Changing Side Chains at an Interface: A Minibinder against an M67 Family Peptidase

The target is an M67 family peptidase from Sphingosinicellaceae; the sequence used may be one domain of it. The binder is a 71-residue minibinder. Structures and outcomes alike are computed, not measured: a model predicts how the two chains sit together, and each change is judged by how well that prediction rates the interface.

Target sequence: MNGQIASCTIATVALESMQAHARSAAPLEACGLLLGHAGSIRAAISTKNVAPHPERSFEIDPAALLREHREARGHGEAVIGHYHSHPNGSLEPSKTDAARAVEDGQLWIIVSAAGVCAWQAVAGGALHGRFAPVELVVV
Starting binder sequence: FTEEDIRELFERLLRRFQRMVRRFGRELRTGGRDPDEAASGIAFALERFLRQLRALRKIAEEERRRRRRAQ

This is the structural model for those sequences.
């Protein structure tokens, strides 16, 4: 059973990295991977968006998935989620995102000009039956 | 990358794809999603999965060539 969390720490450099990536990629969606442990994001690793239409969708490069799962294991960590940006300003995942959030416990961080919001994929989450809000605590 | 690294990622991507298809199918059966939207969602998931498979095949071929040259 995956534990639901109310908050998660995030390293300052990881937060800044996601925001910088979102700004530089606009108007395309930025995406990347979150490394660490449940409740603690150590790093946000930028990845190539290989979606056919990167202005309105994201797809993380499989080579990056291979590399980062291996790297996390080498540090005694895991890939605990991903981030992506919404150039349109939204900070909420959609119903379609909920249908795609098939791994329980994974973090979904959304970045936009409006800020940064974190969500956890959980059974019965209040948003679309799938997402629960997670407070990010910058460290 | 080892063969086990690639196998583990393939299994994760396959499980993800299977869960997505089951989710869209359930929503269609229960009326929670319009049939056109469900069909589009499944088609999108399949196309993404095919791209992922092609990428993994390419990575696996490159790693086999590298191992042969190193031996």
């Amino acid at each position: 059973m995956n534990g639901q969390i109310a908050s998660c720490t995030i390293a300052t450099v990881a937060l800044e990295s996601m925001q910088a990536h979102a700004r530089s990629a606009a108007p395309l969606e930025a995406c990347g991977l979150l490394l660490g442990h449940a409740g603690s994001i150590r790093a946000a690793i930028s990845t190539k968006n290989v979606a056919p239409h990167p202005e309105r969708s994201f797809e993380i490069d499989p080579a990056a998935l291979l590399r980062e799962h291996r790297e996390a294991r080498g540090h005694g960590e895991a890939v605990i989620g991903h981030y992506h940006s919404h150039p349109n300003g939204s900070l909420e995942p959609s119903k379609t995102d909920a249908a795609r959030a098939v791994e329980d416990g994974q973090l979904w961080i959304i970045v936009s000009a409006a800020g940064v919001c974190a969500w956890q994929a959980v059974a019965g989450g209040a948003l679309h039956g799938r997402f629960a809000p997670v407070e990010l605590v910058v460290v | 990358f080892t063969e086990e690294d690639i196998r583990e990622l393939f299994e994760r991507l396959l499980r993800r794809f299977q869960r997505m298809v089951r989710r869209f199918g359930r929503e269609l059966r229960t009326g929670g999603r319009d049939p056109d939207e469900a069909a589009s969602g499944i088609a999108f998931a399949l196309e993404r999965f095919l791209r992922q498979l092609r990428a993994l095949r390419k990575i696996a071929e490159e790693e086999r060539r590298r191992r042969r040259r190193a031996q």

In the predicted complex, two binder helices lie against the target. Helix 1 does much of the work. Near its start, the binder's D5 and E8 form salt bridges with the target's R73, while I6 and L9 rest on a greasy patch around the target's L65 and L66. Further along, R12 and R16 both pair with the target's E103, and M20, R23 and F24 cover the target's A99, R100 and V102. Helix 2 adds R51, which forms a salt bridge with the target's E59, plus Q52, A55 and I59, which lie over the target's P62, A63 and L66. The target therefore offers a mixed surface: oily spots, a few acids and several positive charges.

Each candidate below is compared with the baseline, meaning the best design so far. A candidate that ranks higher becomes the new baseline; otherwise the baseline stays. Try to guess each answer before reading on.

1. Can two helix 1 residues change together, R12N and F24Y? In the baseline, R12 rests on the target's H69 and forms a salt bridge with E103, while F24 covers A99.
Result: the pair is predicted to be harmless, ranking level with the baseline, which stays. N12 hardly reaches H69, and Y24 now rests on V102. The whole pose shifts, with R23 gaining a salt bridge to the target's D104 while F1 and I6 leave L66. New contacts may offset lost ones, but the two changes cannot be separated.

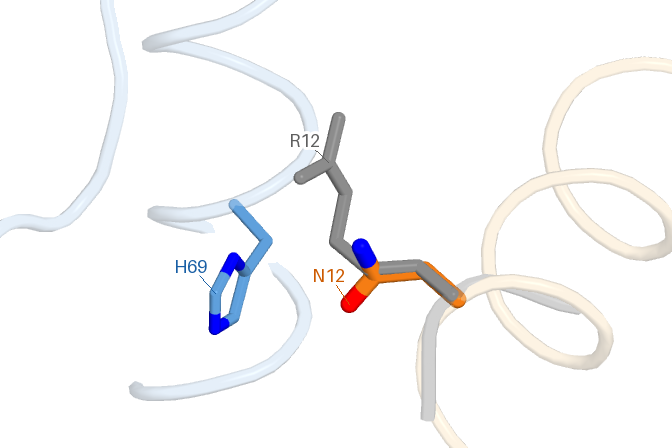
Close-up of R12N, with the old binder laid onto the new pose: old side chain gray, new one orange, the target's H69 blue. The close-ups each come from a single predicted structure, whose polar contacts are dashed; the text goes by what most predictions agree on, which may be fewer bonds.

2. What if an arginine in the middle of helix 1 becomes a shorter, neutral residue, R16N? R16 lies against the target's V102 and forms a salt bridge with E103.
Result: the candidate outperforms the baseline in silico and replaces it. N16 still covers V102, now also packs against E103, and trades the salt bridge for a hydrogen bond. A compact polar side chain probably suits this spot beside an acid, even without a full charge.

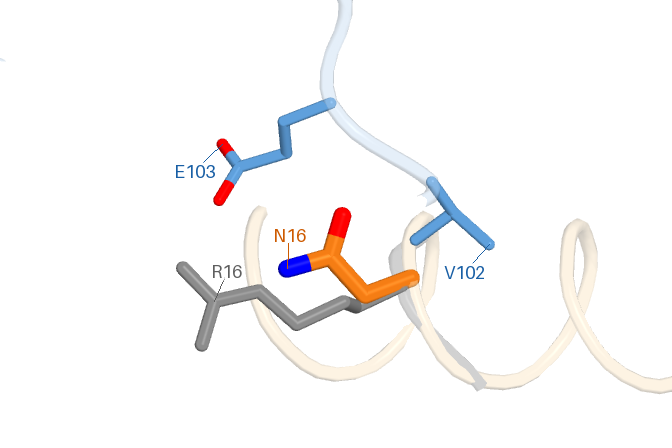
Close-up of R16N beside the target's V102 and E103.

3. Would a ring serve at position 12, as R12H? The baseline's R12 still rests on the target's H69 and pairs with E103.
Result: no real change in rank, so the baseline is kept. H12 gives up the packing on H69 and the salt bridge but forms a hydrogen bond to E103. As with asparagine in the first candidate, the model does not seem to insist on arginine here; a polar group may be enough.

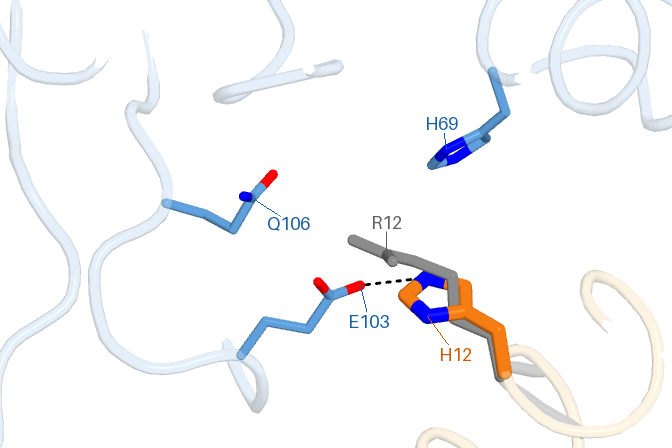
Close-up of R12H with the target's H69, E103 and Q106.

4. What does an aromatic residue do in the loop between the helices, as R33F? R33 only grazes the target's K95 and A99.
Result: this change is predicted to be helpful, and the candidate becomes the new baseline. F33 settles firmly against both K95 and A99. A likely reason is that a large nonpolar ring covers the alanine and the carbon chain of the lysine, where an arginine would bring a second positive charge close to K95.

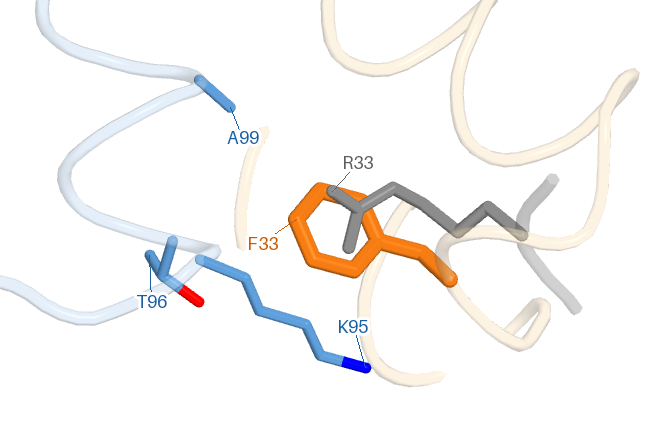
Close-up of R33F with the target's K95, T96 and A99.

5. Can histidine stand in near the end of helix 1, as R23H? R23 packs on the target's A99, hydrogen-bonds to the backbone of A101, and sits near the like-charged R130.
Result: the candidate ranks far lower, and the baseline stays. H23 keeps A99 but loses the hydrogen bond. Elsewhere, N16 loses its hydrogen bond to E103 and F33 comes away from A99. Those distant losses may matter more than the local one, though the contacts do not settle it.

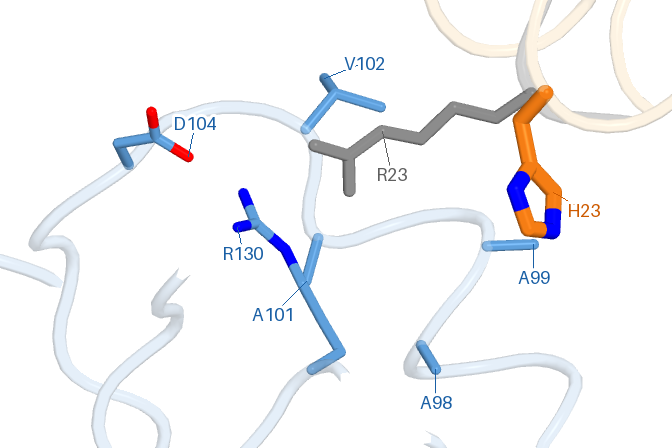
Close-up of R23H with the target's A98, A99, A101, V102, D104 and R130.

6. What about proline at the same place, R23P? The old contacts are those just described: A99, the backbone of A101, and the neighborhood of R130.
Result: it ranks about level with the baseline, which is retained. P23 makes no lasting contact with the target, M20 leaves R100, F24 leaves A99, and the backbone of G32 loses its hydrogen bond to K95. So many losses with so little effect are not explained by the contacts, but they do suggest that arginine's own contacts here count for little in the prediction.

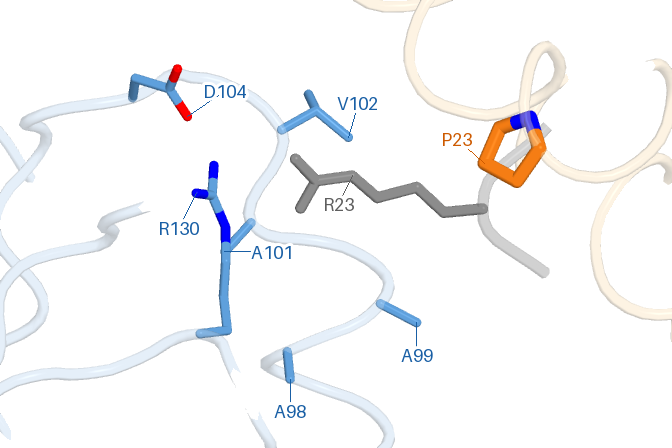
Close-up of R23P with the target's A98, A99, A101, V102, D104 and R130.

7. Does one more carbon matter near the start of helix 1, as D5E? D5 forms salt bridges with the target's R70 and R73.
Result: predicted to be harmless; the baseline does not move. E5 keeps both salt bridges, while L9 shifts from H69 toward P62 and L65. The acid's charge is unchanged, which probably explains the even ranking.

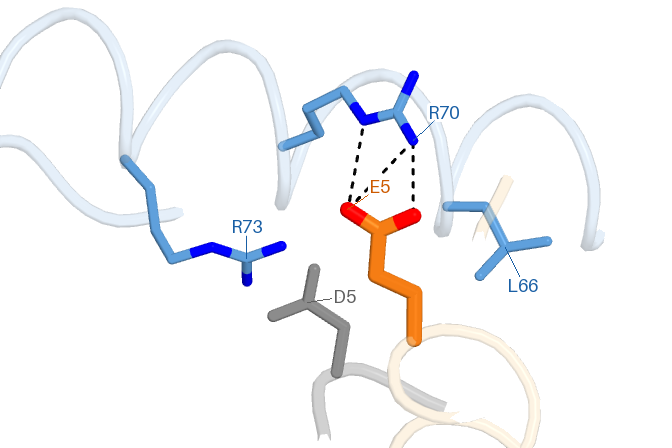
Close-up of D5E with the target's L66, R70 and R73.

8. How much can one methyl group matter in helix 2, as A55G? A55 sits against the target's P62.
Result: the candidate underperforms in silico, and the baseline remains. G55 has no steady contact with the target, and N16 loses its hydrogen bond to E103, although R51 and I59 gain packing on P52 and A63. Removing the methyl group takes away a small nonpolar contact with the proline, a plausible part of the cost.

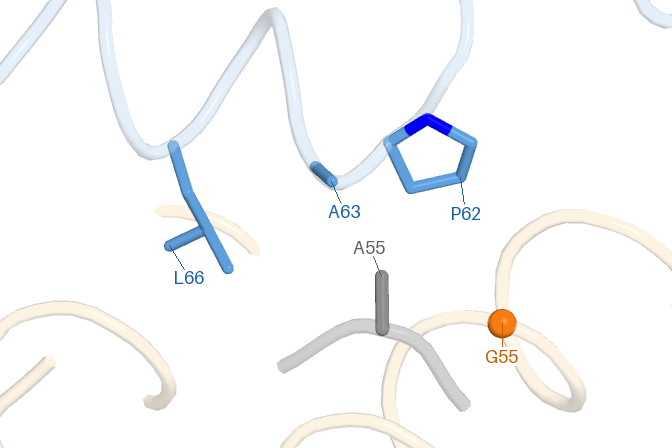
Close-up of A55G with the target's P62, A63 and L66.

9. Would a bulkier, aromatic residue cover more of the greasy patch, as L56Y? L56, in helix 2, packs on the target's L66.
Result: this one ranks lower, so the baseline is unchanged. Y56 scarcely meets L66, and L9 lets go of H69. Tyrosine is larger and carries a polar hydroxyl, and it may fit less well than leucine against another leucine.

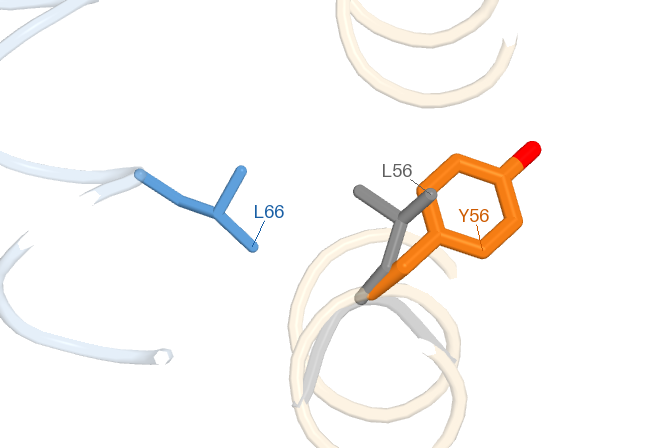
Close-up of L56Y with the target's L66.

10. What happens when charge moves along helix 2, with R48I and Q52R together? R48 packs on the target's E59, and Q52 lightly touches P62, L65 and L66.
Result: the pair is predicted to be harmful, and the baseline stays. I48 still lies on E59, and R52 packs more firmly on P62 and L65, yet M20 loses R100. An isoleucine beside an acid gives up a favorable charge, which may contribute, but the result belongs to the pair and not to either change.

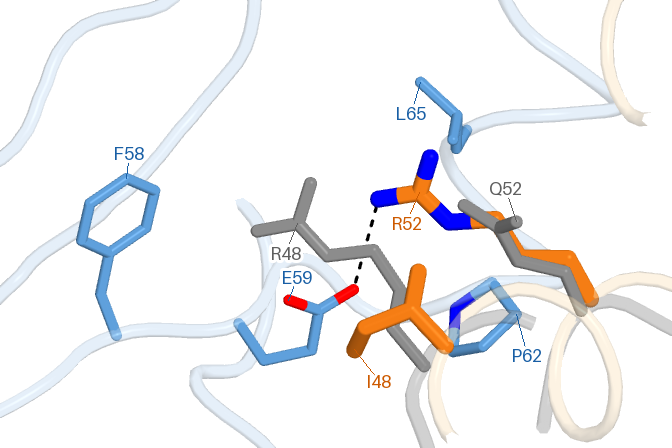
Close-up of Q52R and R48I with the target's F58, E59, P62 and L65.

11. Can the far part of helix 2 take a positive charge, as I59K? I59 packs on the target's L66.
Result: the candidate ranks far below the baseline, which is kept. K59 barely meets L66. A charged side chain is a poor partner for a leucine, so losing this nonpolar contact is the likely reason.

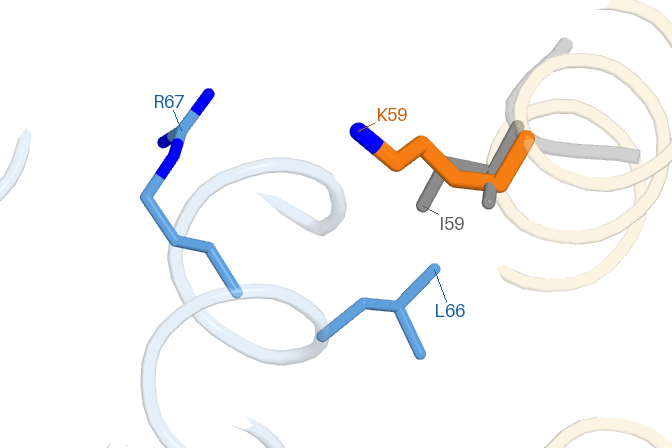
Close-up of I59K with the target's L66 and R67.

12. Position 12 has been asparagine and histidine; what about R12P? The baseline's R12 rests on the target's H69 and forms a salt bridge with E103.
Result: a large drop in rank, and the baseline holds. The model no longer places the binder with any confidence, so there are no new contacts to read. Proline often disturbs a helix, and that may be the trouble in this stretch, although the same residue was tolerated at position 23.

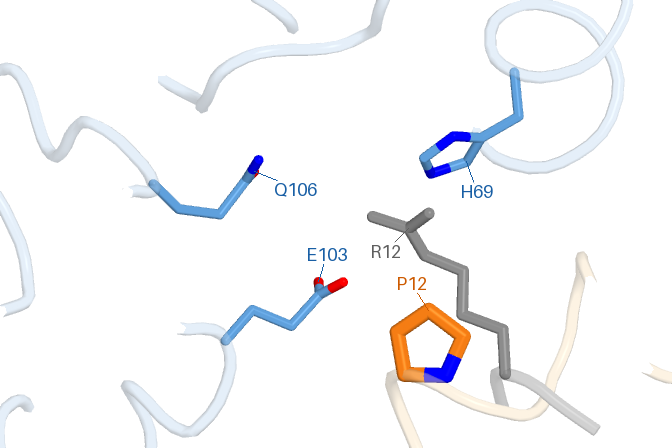
Close-up of R12P, with the variant laid onto the earlier design's pose, and the target's H69, E103 and Q106.

13. Can two nonpolar residues give way to acids, F1D and M20E together? F1, in the loop before helix 1, covers the target's L66, R67 and R70, while M20 packs on R100 and V102.
Result: the candidate outperforms the baseline and takes its place. D1 makes no steady contact with the target, whereas E20 packs on R100 and forms a salt bridge with it. I6 and L9 move onto L66 and L65, F44 gains S57, and L56 and I59 leave L66. Opposite charges at E20 and R100 offer a natural explanation, but the two changes were never tried apart.

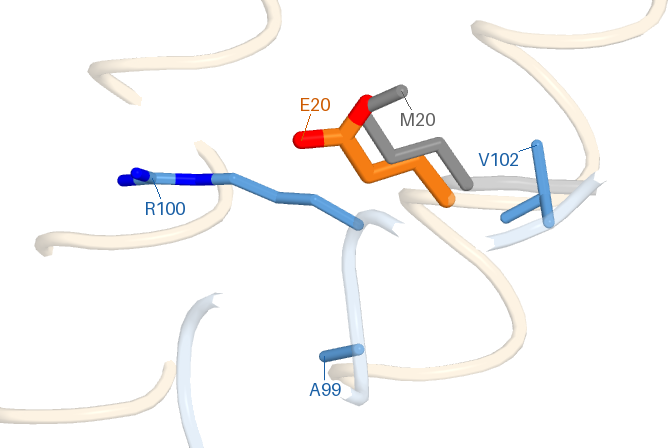
Close-up of M20E with the target's A99, R100 and V102.

14. Does a residue that faces away from the target matter, as S40Q in helix 2? S40 has no steady contact with the target.
Result: the ranking is essentially unchanged, so the baseline stays. Q40 also touches nothing on the target. Other contacts do shift: E20 loses its salt bridge with R100 and F24 leaves T96 and R100, while R23 hydrogen-bonds to the backbone of H128 and R48 packs on R100. Why these balance out is not clear from the contacts.

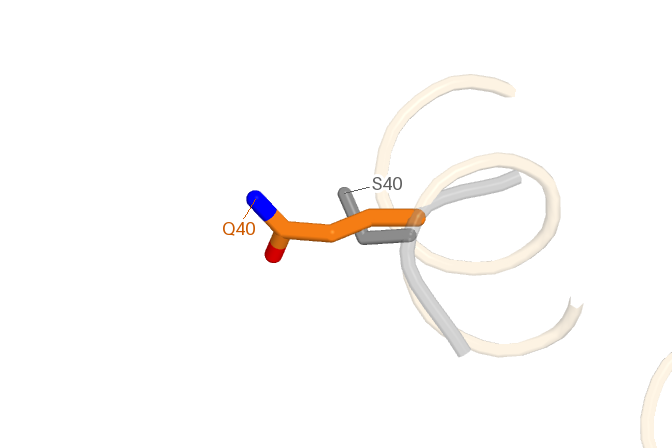
Close-up of S40Q; no target residue is close enough to be drawn.

15. Can an acid near the start of helix 1 be replaced by a large aromatic, as D5W? D5 packs on the target's R70 and forms salt bridges with R70 and R73.
Result: again predicted to be harmless, and the baseline is kept. W5 loses the salt bridges but packs on both arginines. Broad contact from an aromatic ring may make up for the missing charge. Nearby, L56 and I59 return to L66 while I6 leaves it.

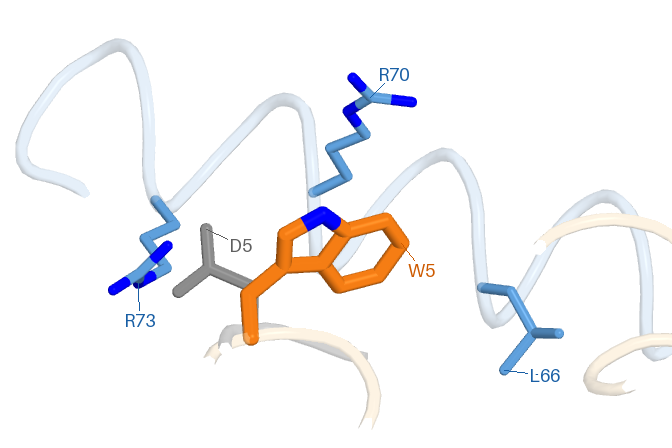
Close-up of D5W, with the old binder laid onto the new pose, and the target's L66, R70 and R73.

16. Could a small nonpolar residue serve at position 23, as R23V? In the current baseline, R23 packs on the target's A99 and V102 and lies near R130.
Result: it ranks on a par with the baseline, which remains. V23 keeps A99 but not V102, and F24 leaves T96. A nonpolar side chain beside an alanine is reasonable chemistry, and removing a charge near R130 probably costs little.

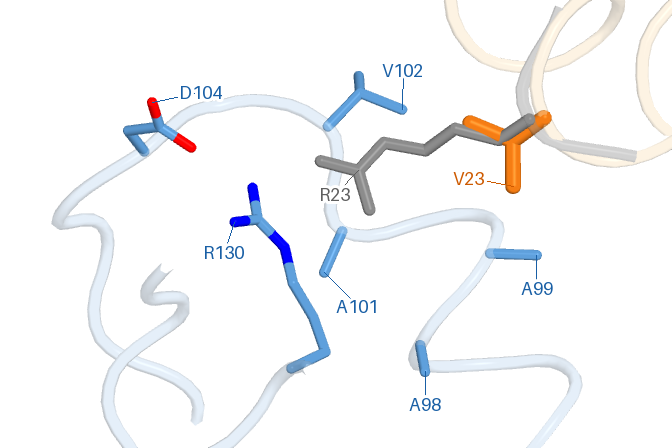
Close-up of R23V with the target's A98, A99, A101, V102, D104 and R130.

17. Is the charge on R51 in helix 2 needed, or will R51N do? R51 packs on the target's P52 and forms a salt bridge with E59.
Result: the candidate falls far below the baseline, which stays. N51 only brushes P52, and the salt bridge is gone. Asparagine is shorter and neutral, so it probably cannot replace arginine opposite this acid.

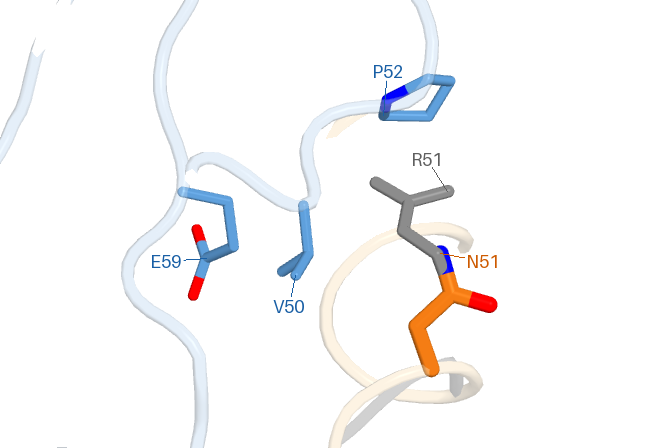
Close-up of R51N with the target's V50, P52 and E59.

18. Does the length of the acid matter at position 20, as E20D? E20 packs on the target's R100 and forms a salt bridge with it.
Result: predicted to be strongly harmful; the baseline is retained. The model finds no placement it trusts, so no contacts can be compared. Aspartate has the same charge on a shorter side chain, which suggests that reach toward R100 matters, though this is only an inference.

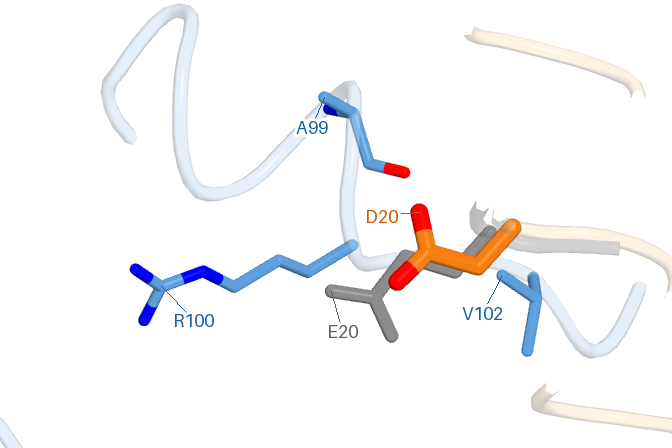
Close-up of E20D with the target's A99, R100 and V102.

19. Can R48 in helix 2 become nonpolar on its own, as R48L? R48 packs on the target's E59 but also lies near the like-charged R100.
Result: the candidate ranks far lower, and the baseline stands. The predicted placement is again unreliable, leaving no new contacts to interpret. Losing a positive charge next to E59 may outweigh any relief from R100.

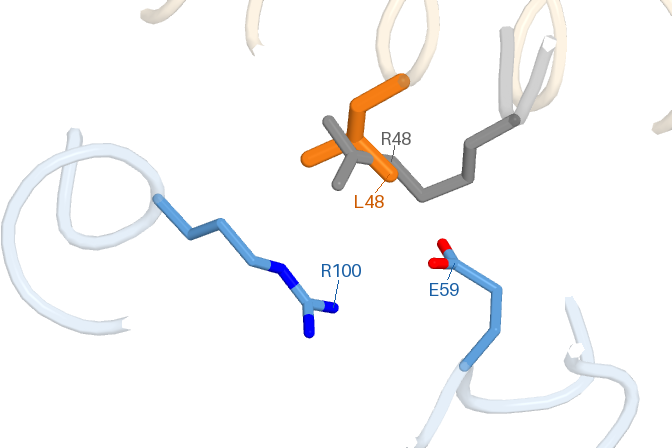
Close-up of R48L with the target's E59 and R100.

The best design overall is therefore the baseline set by F1D and M20E, which also carries R16N and R33F. It ranks far higher than the starting design in silico, and its predicted interface is confident. Whether it binds in reality is unknown.

Final binder sequence: DTEEDIRELFERLLRNFQREVRRFGRELRTGGFDPDEAASGIAFALERFLRQLRALRKIAEEERRRRRRAQ

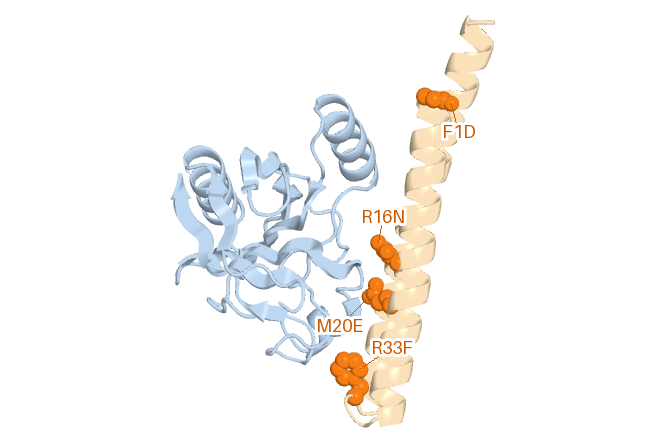
The whole final complex, with the target pale blue, the binder pale orange, and the side chains that differ from the start shown as orange spheres.

What does this target want from a binder? The predictions favor matching each patch with its own chemistry. Along helix 1, the target's E103 favors a compact polar partner at position 16, where asparagine ranks above arginine. Position 12 accepts arginine or histidine, and asparagine when paired with F24Y, but not proline. Near the target's R100, glutamate at position 20 is favored and aspartate is not; the gain that came with glutamate was shared with F1D, so its own share is unknown. Position 5, facing R70 and R73, tolerates either acid or tryptophan. Position 23 is forgiving of valine and proline but not histidine, a pattern that the contacts do not fully explain.

In the loop, a large aromatic at position 33 is favored over K95 and A99. On helix 2, the predictions favor keeping arginine at 51, opposite E59, and at 48 beside it. Leucine at 48 does badly alone, while isoleucine there was tried only with Q52R. Against P62, A63 and L66, the favored side chains are nonpolar and well sized: alanine over glycine at 55, leucine over tyrosine at 56, and isoleucine over lysine at 59. The main things to avoid are a charge over the greasy patch, the loss of positive charge near E59, and proline in the middle of helix 1.